Reading an antibody interface with the sulfur carrier protein ThiS

The target is ThiS from Moorella: MKVLLNGREEDVPTSVTIEQLLNSKKITPGAVIVVVNSEVVKRELWPDFVIKEQDQVEVIRIVGGG

The starting binder is an antibody Fv: VH: QVQLQESGGGLVQPRGSLKLSCAASGFTFSDYHMNWVRQAPGKGLEWVARILNEDSDYATYYADSVRDRFTISRDDSQSMLYLQMNNLKTEDTGIYYCVRFDDPFGSAYWGQGTTLTVSS VL: DIQLTQSPSSLAVSAGEKVTMNCKSSQNLLEKRYGKNLLAWYRQKPGQSPKLLIYWASDRASGVPDRFTGSGSGTDFTLTISSVQAEDLAVYYCKQDLSLTTFGGGTKLEIK

Predicted complex (target, then binder):
């Protein structure tokens, strides 16, 4: 299925979760914020948050405490 | 459970040097940015330095008050954070905390602190 | 550097009273990339390490009682304790993370 990841179209597996997406891109979870369709998704939800077709996903690296 | 333990504090003369250590456990150390925060006796909190995680190429940042005198570093294989302090001044006296700020996840983790006294 | 000014510097109240303290930032603390004000509140009880109470201006940290409420946006932020208890004796600090990290000077809360 197609999603927008940081403004670019990406092919991802159907029913992929945020956690699985981050792992497949080798993104370290410790210092990132994930926004799906303009809503922040907190880390505790990542294992069970299923990304949908054409979702807009932004992964933002943070440099401060928050 | 996350634990941070500072060590290496002591009494040092002005213009002296000292290296602080922080042993970390209970989390994947290389995933997180790490910080030093200090507190002079009877005073407020002052952020000192931050070293970013491996994915951010271990970039370092310093408060102006310590720039060019202090060096933050880390050893991810040993889960250790360090602060090398050179050209120490009496105003550097205080408790030094090792800190993992994790605010976006509702948490922050502080050690118990180690005390530096800079005195003639 | 972003400066944080806390007021009052100290106050004393009776148990059960409502307390309000303020943090003013020299710059807007809104992170536009994800729509959060990067302002946190910490509590430091005597002889202890600081503890996170509030992040993103208004979100409670894990295990923090609901009597602690953070509010405000942009440059003006408030911590409110709706019914002060004896264990709330502490110094309270605001912290910003938009540009490096800066703490406010603190507000000392005493219980009469």

The site includes the target's loop from K26 to A31, the strand residues V32, I33, V35, I60 and R61, a patch formed by V40, K42, R43 and E44, and the tail from I62 to G66. Binder residues carry HC or LC for heavy or light chain, numbered sequentially along each, and residues without a prefix belong to the target. Every structure and every effect on binding here comes from computation, with no experiment behind it. Each variant is built on and compared with the template, the best design so far.

If HC F105L + LC D59S goes ahead, the template is predicted to remain the better binder. Leucine in CDR-H3 rests against R43 as phenylalanine does, but serine in CDR-L2 gives up the salt bridge to K42. Hydrogen bonds from LC Y55 to K42 and from LC D97 to G65 also disappear.

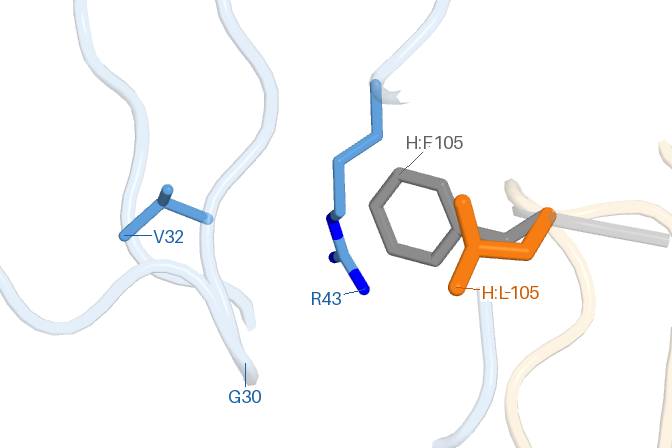
HC F105L near G30, V32 and R43, with the old side chain gray, the new one orange and target residues blue. Only one of the repeated predictions is pictured each time, with dashes for its possible hydrogen bonds; some don't hold up in repeat predictions, and the text doesn't count them.

Introducing HC D31Q + HC F101D + HC F105Y + LC L38H greatly impairs predicted binding. The original residues touch T28, G65, R43 and G66, respectively. The variant cannot be placed reliably on the target, so its contacts offer no explanation and no single change can be blamed.

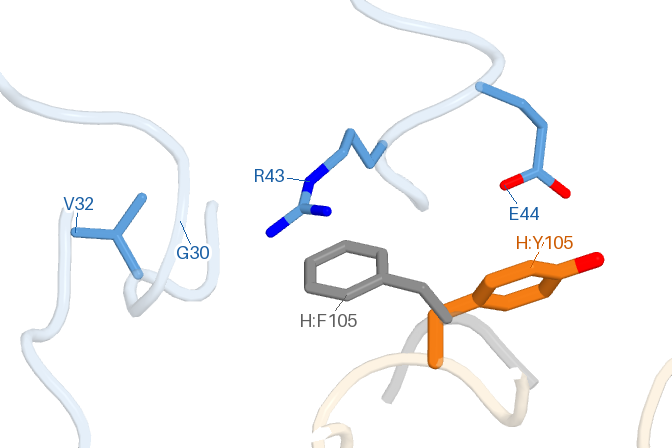
HC F105Y, laid onto the template's pose, near G30, V32, R43 and E44.

For HC F105L alone, the computed outcome is essentially no change. Leucine keeps the contact with R43, although HC D102 loses its salt bridge there and LC D97 its bond to G65. An aromatic ring seems unnecessary here, and LC D59S becomes the likelier cause of the first variant's loss.

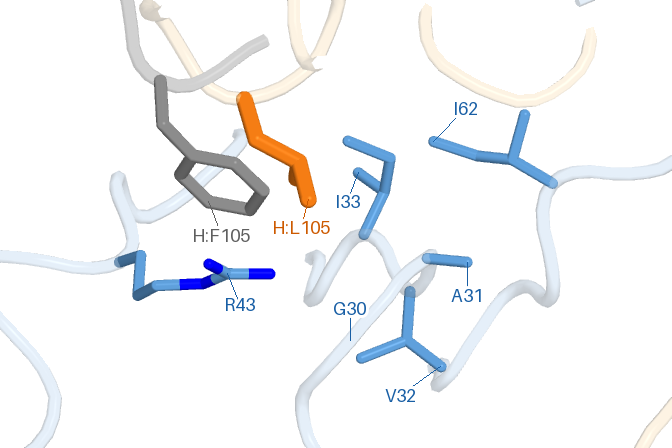
HC F105L amid G30, A31, V32, I33, R43 and I62.

With HC S56D + HC F105V, the template is predicted to be outperformed. The serine in CDR-H2 has no steady partner, whereas aspartate forms a salt bridge with R61. Valine still lies against R43, while HC F101 and LC D97 lose contact with G65. The new charge pair is a plausible source of the gain, but neither change is tested alone. Both enter the template.

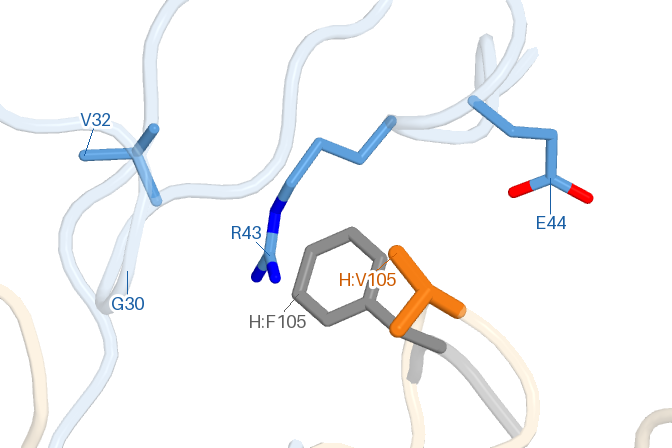
HC F105V beside G30, V32, R43 and E44.

When introduced, LC Y34K sharply weakens modelled binding. This CDR-L1 tyrosine covers I33, V40, I60 and I62 and hydrogen bonds to the G66 backbone. With lysine, no dependable pose emerges, probably because a flexible, charged side chain cannot replace a broad ring on a hydrophobic patch.

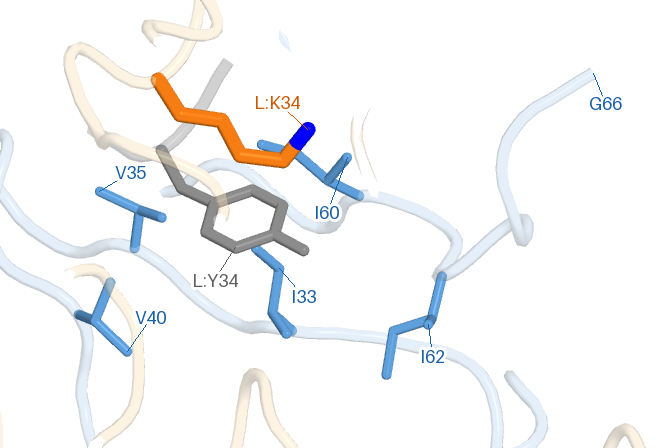
LC Y34K with I33, V35, V40, I60, I62 and G66.

The predicted outcome of LC L38I + LC Y55M is a large loss. Isoleucine drops leucine's contact with G66, and framework methionine touches K42 but lacks tyrosine's hydroxyl to bond with it. New contacts form at I33, K42 and R43, while HC H33 and HC R50 lose their hold on V63. Either change might be unsettling the tail.

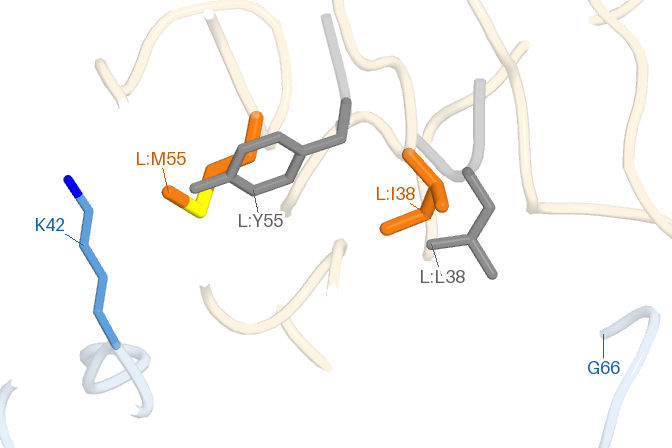
LC Y55M and LC L38I with K42 and G66.

If HC P104H is made, the variant is expected to roughly match the template. Proline in CDR-H3 touches I33 and G66. Histidine keeps both, reaches I62 and adds hydrogen bonds to the G65 backbone. These extra contacts do not explain the level result, and the change is set aside.

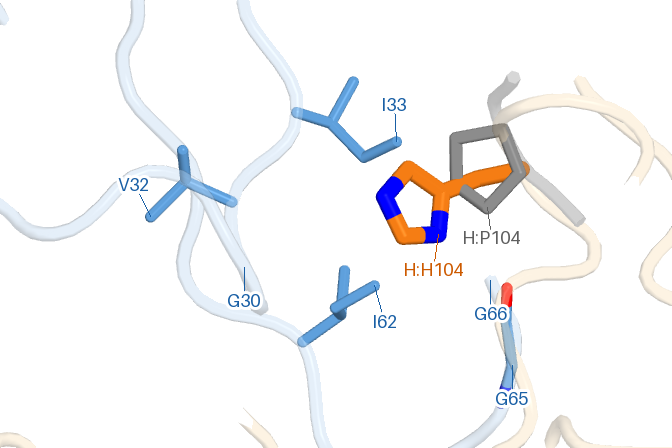
HC P104H among G30, V32, I33, I62, G65 and G66.

Introducing HC D55Q improves predicted binding. Aspartate in CDR-H2 hydrogen bonds only to T28. Glutamine keeps those bonds and adds the K26 backbone and R61 as partners, presumably because it is longer and can donate as well as accept. LC D97 regains G65, though HC R50 loses its bond to V63. The change joins the template.

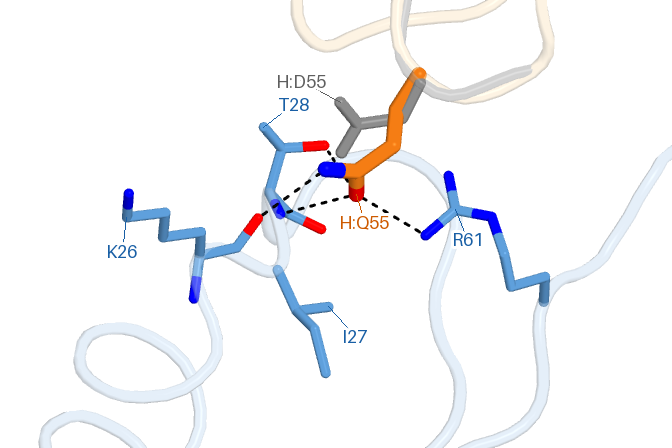
HC D55Q with K26, I27, T28 and R61.

For HC Q55D + HC D103E, the computed outcome is a loss. Returning to aspartate removes the bonds to K26, R61 and the T28 backbone. Glutamate in CDR-H3 preserves the packing and backbone bond at G65. The reversal is the likelier cause, since it undoes a gain already seen in isolation.

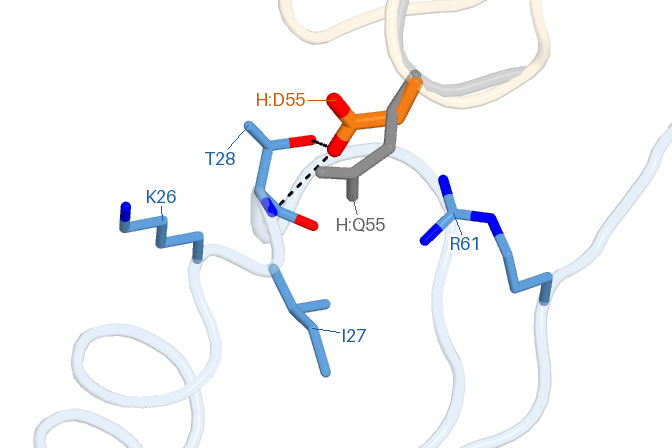
HC Q55D beside K26, I27, T28 and R61.

With HC L52Y, the template is predicted to stay far ahead. Tyrosine in CDR-H2 touches V63 as leucine does and adds hydrogen bonds to the V63 and G64 backbone. However, HC H33 and HC Y61 lose V63, and HC D103 loses its bond to G65. The larger ring probably disturbs how the tail sits among its neighbors.

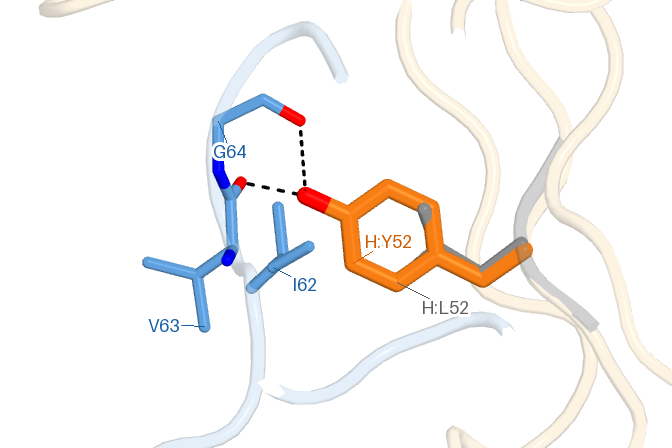
HC L52Y next to I62, V63 and G64.

When introduced, HC F101H + HC P104H greatly reduces expected binding. HC H101 only grazes I62 and G64. HC H104 keeps proline's contact with I33 but trades I62 for R43 and W46. Again HC H33 and HC Y61 lose V63, and HC D103 its bond to G65. Since HC P104H alone is neutral on an earlier template, suspicion falls on HC F101H or the pairing.

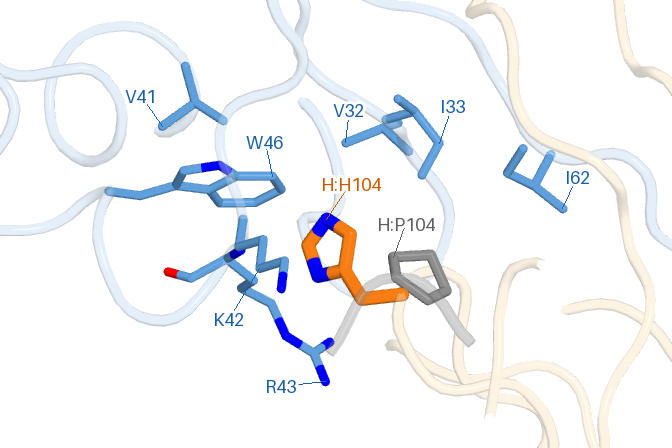
HC P104H with V32, I33, V41, K42, R43, W46 and I62.

The predicted outcome of HC D31Y + HC D103E + HC P104H + LC S99D is an improvement. Tyrosine in CDR-H1 extends the contact from T28 to P29, and aromatic rings often sit well against proline. Glutamate holds G65 as before, while histidine adds contact with G66 and bonds to G65. LC position 99 has no steady partner either way. Credit cannot be divided, and all four changes enter the template.

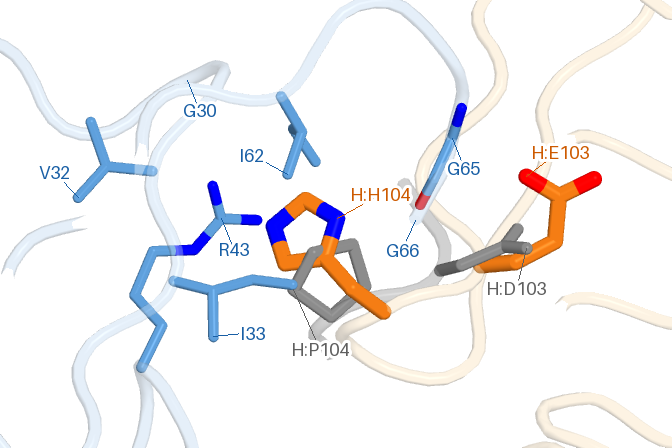
HC P104H and HC D103E near G30, V32, I33, R43, I62, G65 and G66.

If HC H33N follows, the variant is predicted to outperform the template. Histidine in CDR-H1 leans on A31 and V63 and bonds to the I62 backbone. Asparagine gives up that packing but bonds to the backbone of both I62 and V63, so a compact amide appears to suit the tail. The gain comes despite the loss of the LC D59 salt bridge to K42, and the change is kept.

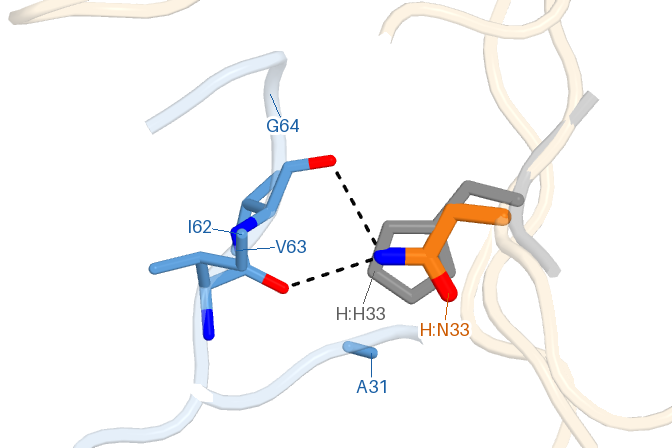
HC H33N with A31, I62, V63 and G64.

Introducing HC Y31V + HC D56G severely impairs modelled binding. The binder adopts a different pose, with valine on V35 instead of T28 and P29, and glycine offering nothing to replace the salt bridge to R61. Both original side chains may help position the antibody, but their effects are not separated.

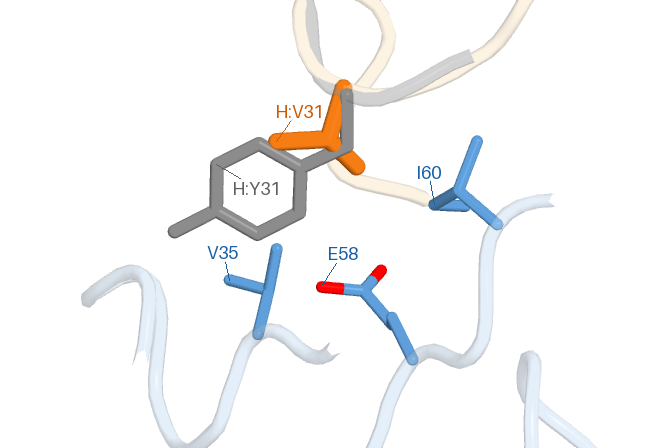
HC Y31V near V35, E58 and I60, with the old binder laid onto the new pose.

For HC R50W + LC K95E, the computed outcome is a loss. Arginine in CDR-H2 touches V63 and bonds to its backbone, whereas tryptophan lies on G64 and G65. In CDR-L3, lysine's faint contact with G65 vanishes. HC N33, HC L52 and HC Y61 all lose V63 as new bonds form to G64 and G65, suggesting that the tail has slipped. The template stands.

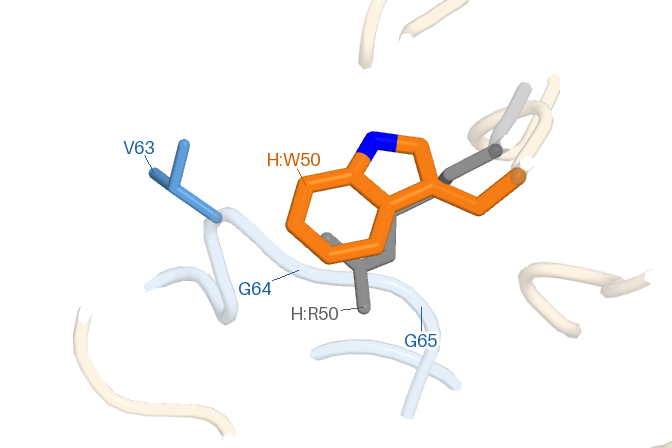
HC R50W alongside V63, G64 and G65.

The best design overall carries HC D31Y + HC H33N + HC D55Q + HC S56D + HC D103E + HC P104H + HC F105V + LC S99D. It has a confidently modelled interface and is predicted to bind far better than the start.

Its sequence is: VH: QVQLQESGGGLVQPRGSLKLSCAASGFTFSYYNMNWVRQAPGKGLEWVARILNEQDDYATYYADSVRDRFTISRDDSQSMLYLQMNNLKTEDTGIYYCVRFDEHVGSAYWGQGTTLTVSS VL: DIQLTQSPSSLAVSAGEKVTMNCKSSQNLLEKRYGKNLLAWYRQKPGQSPKLLIYWASDRASGVPDRFTGSGSGTDFTLTISSVQAEDLAVYYCKQDLDLTTFGGGTKLEIK

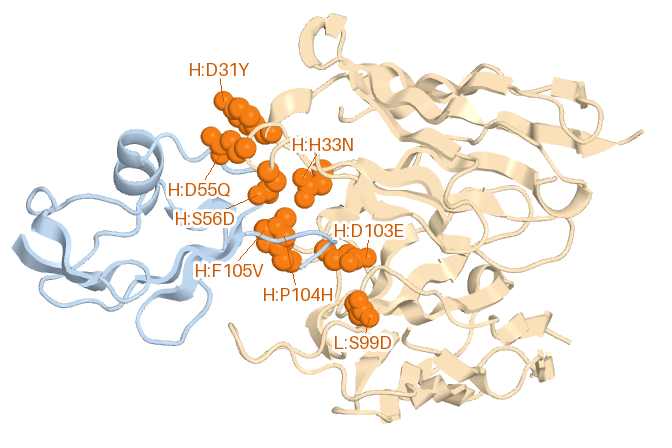
The final complex, with the target pale blue, the binder pale orange and side chains that differ from the start as orange spheres.

The predictions favor a binder that holds the ThiS tail by its backbone and surrounds V63. A small amide at HC N33 bonds to I62 and V63, while HC R50, HC L52 and HC Y61 lie against V63. HC E103, HC H104 and LC D97 bond to G65, and LC Y34, LC L38 and LC W56 meet G66. The hydrophobic patch of I33, V40 and I60 favors the aromatic LC Y34 over lysine.

Around this core, the models favor glutamine at HC 55 for the K26 to T28 loop. With less certainty, they favor an acid at HC 56 facing R61, a ring at HC 31 over P29, and keeping LC Y55 and LC D59 near K42. Beside R43, HC 105 accepts aliphatic side chains. They disfavor a bulky ring at HC 52, probably also at HC 50, and polar replacements of HC F101 appear only in much weaker variants. Above all, they caution against adding contacts at the cost of the shared grip on V63.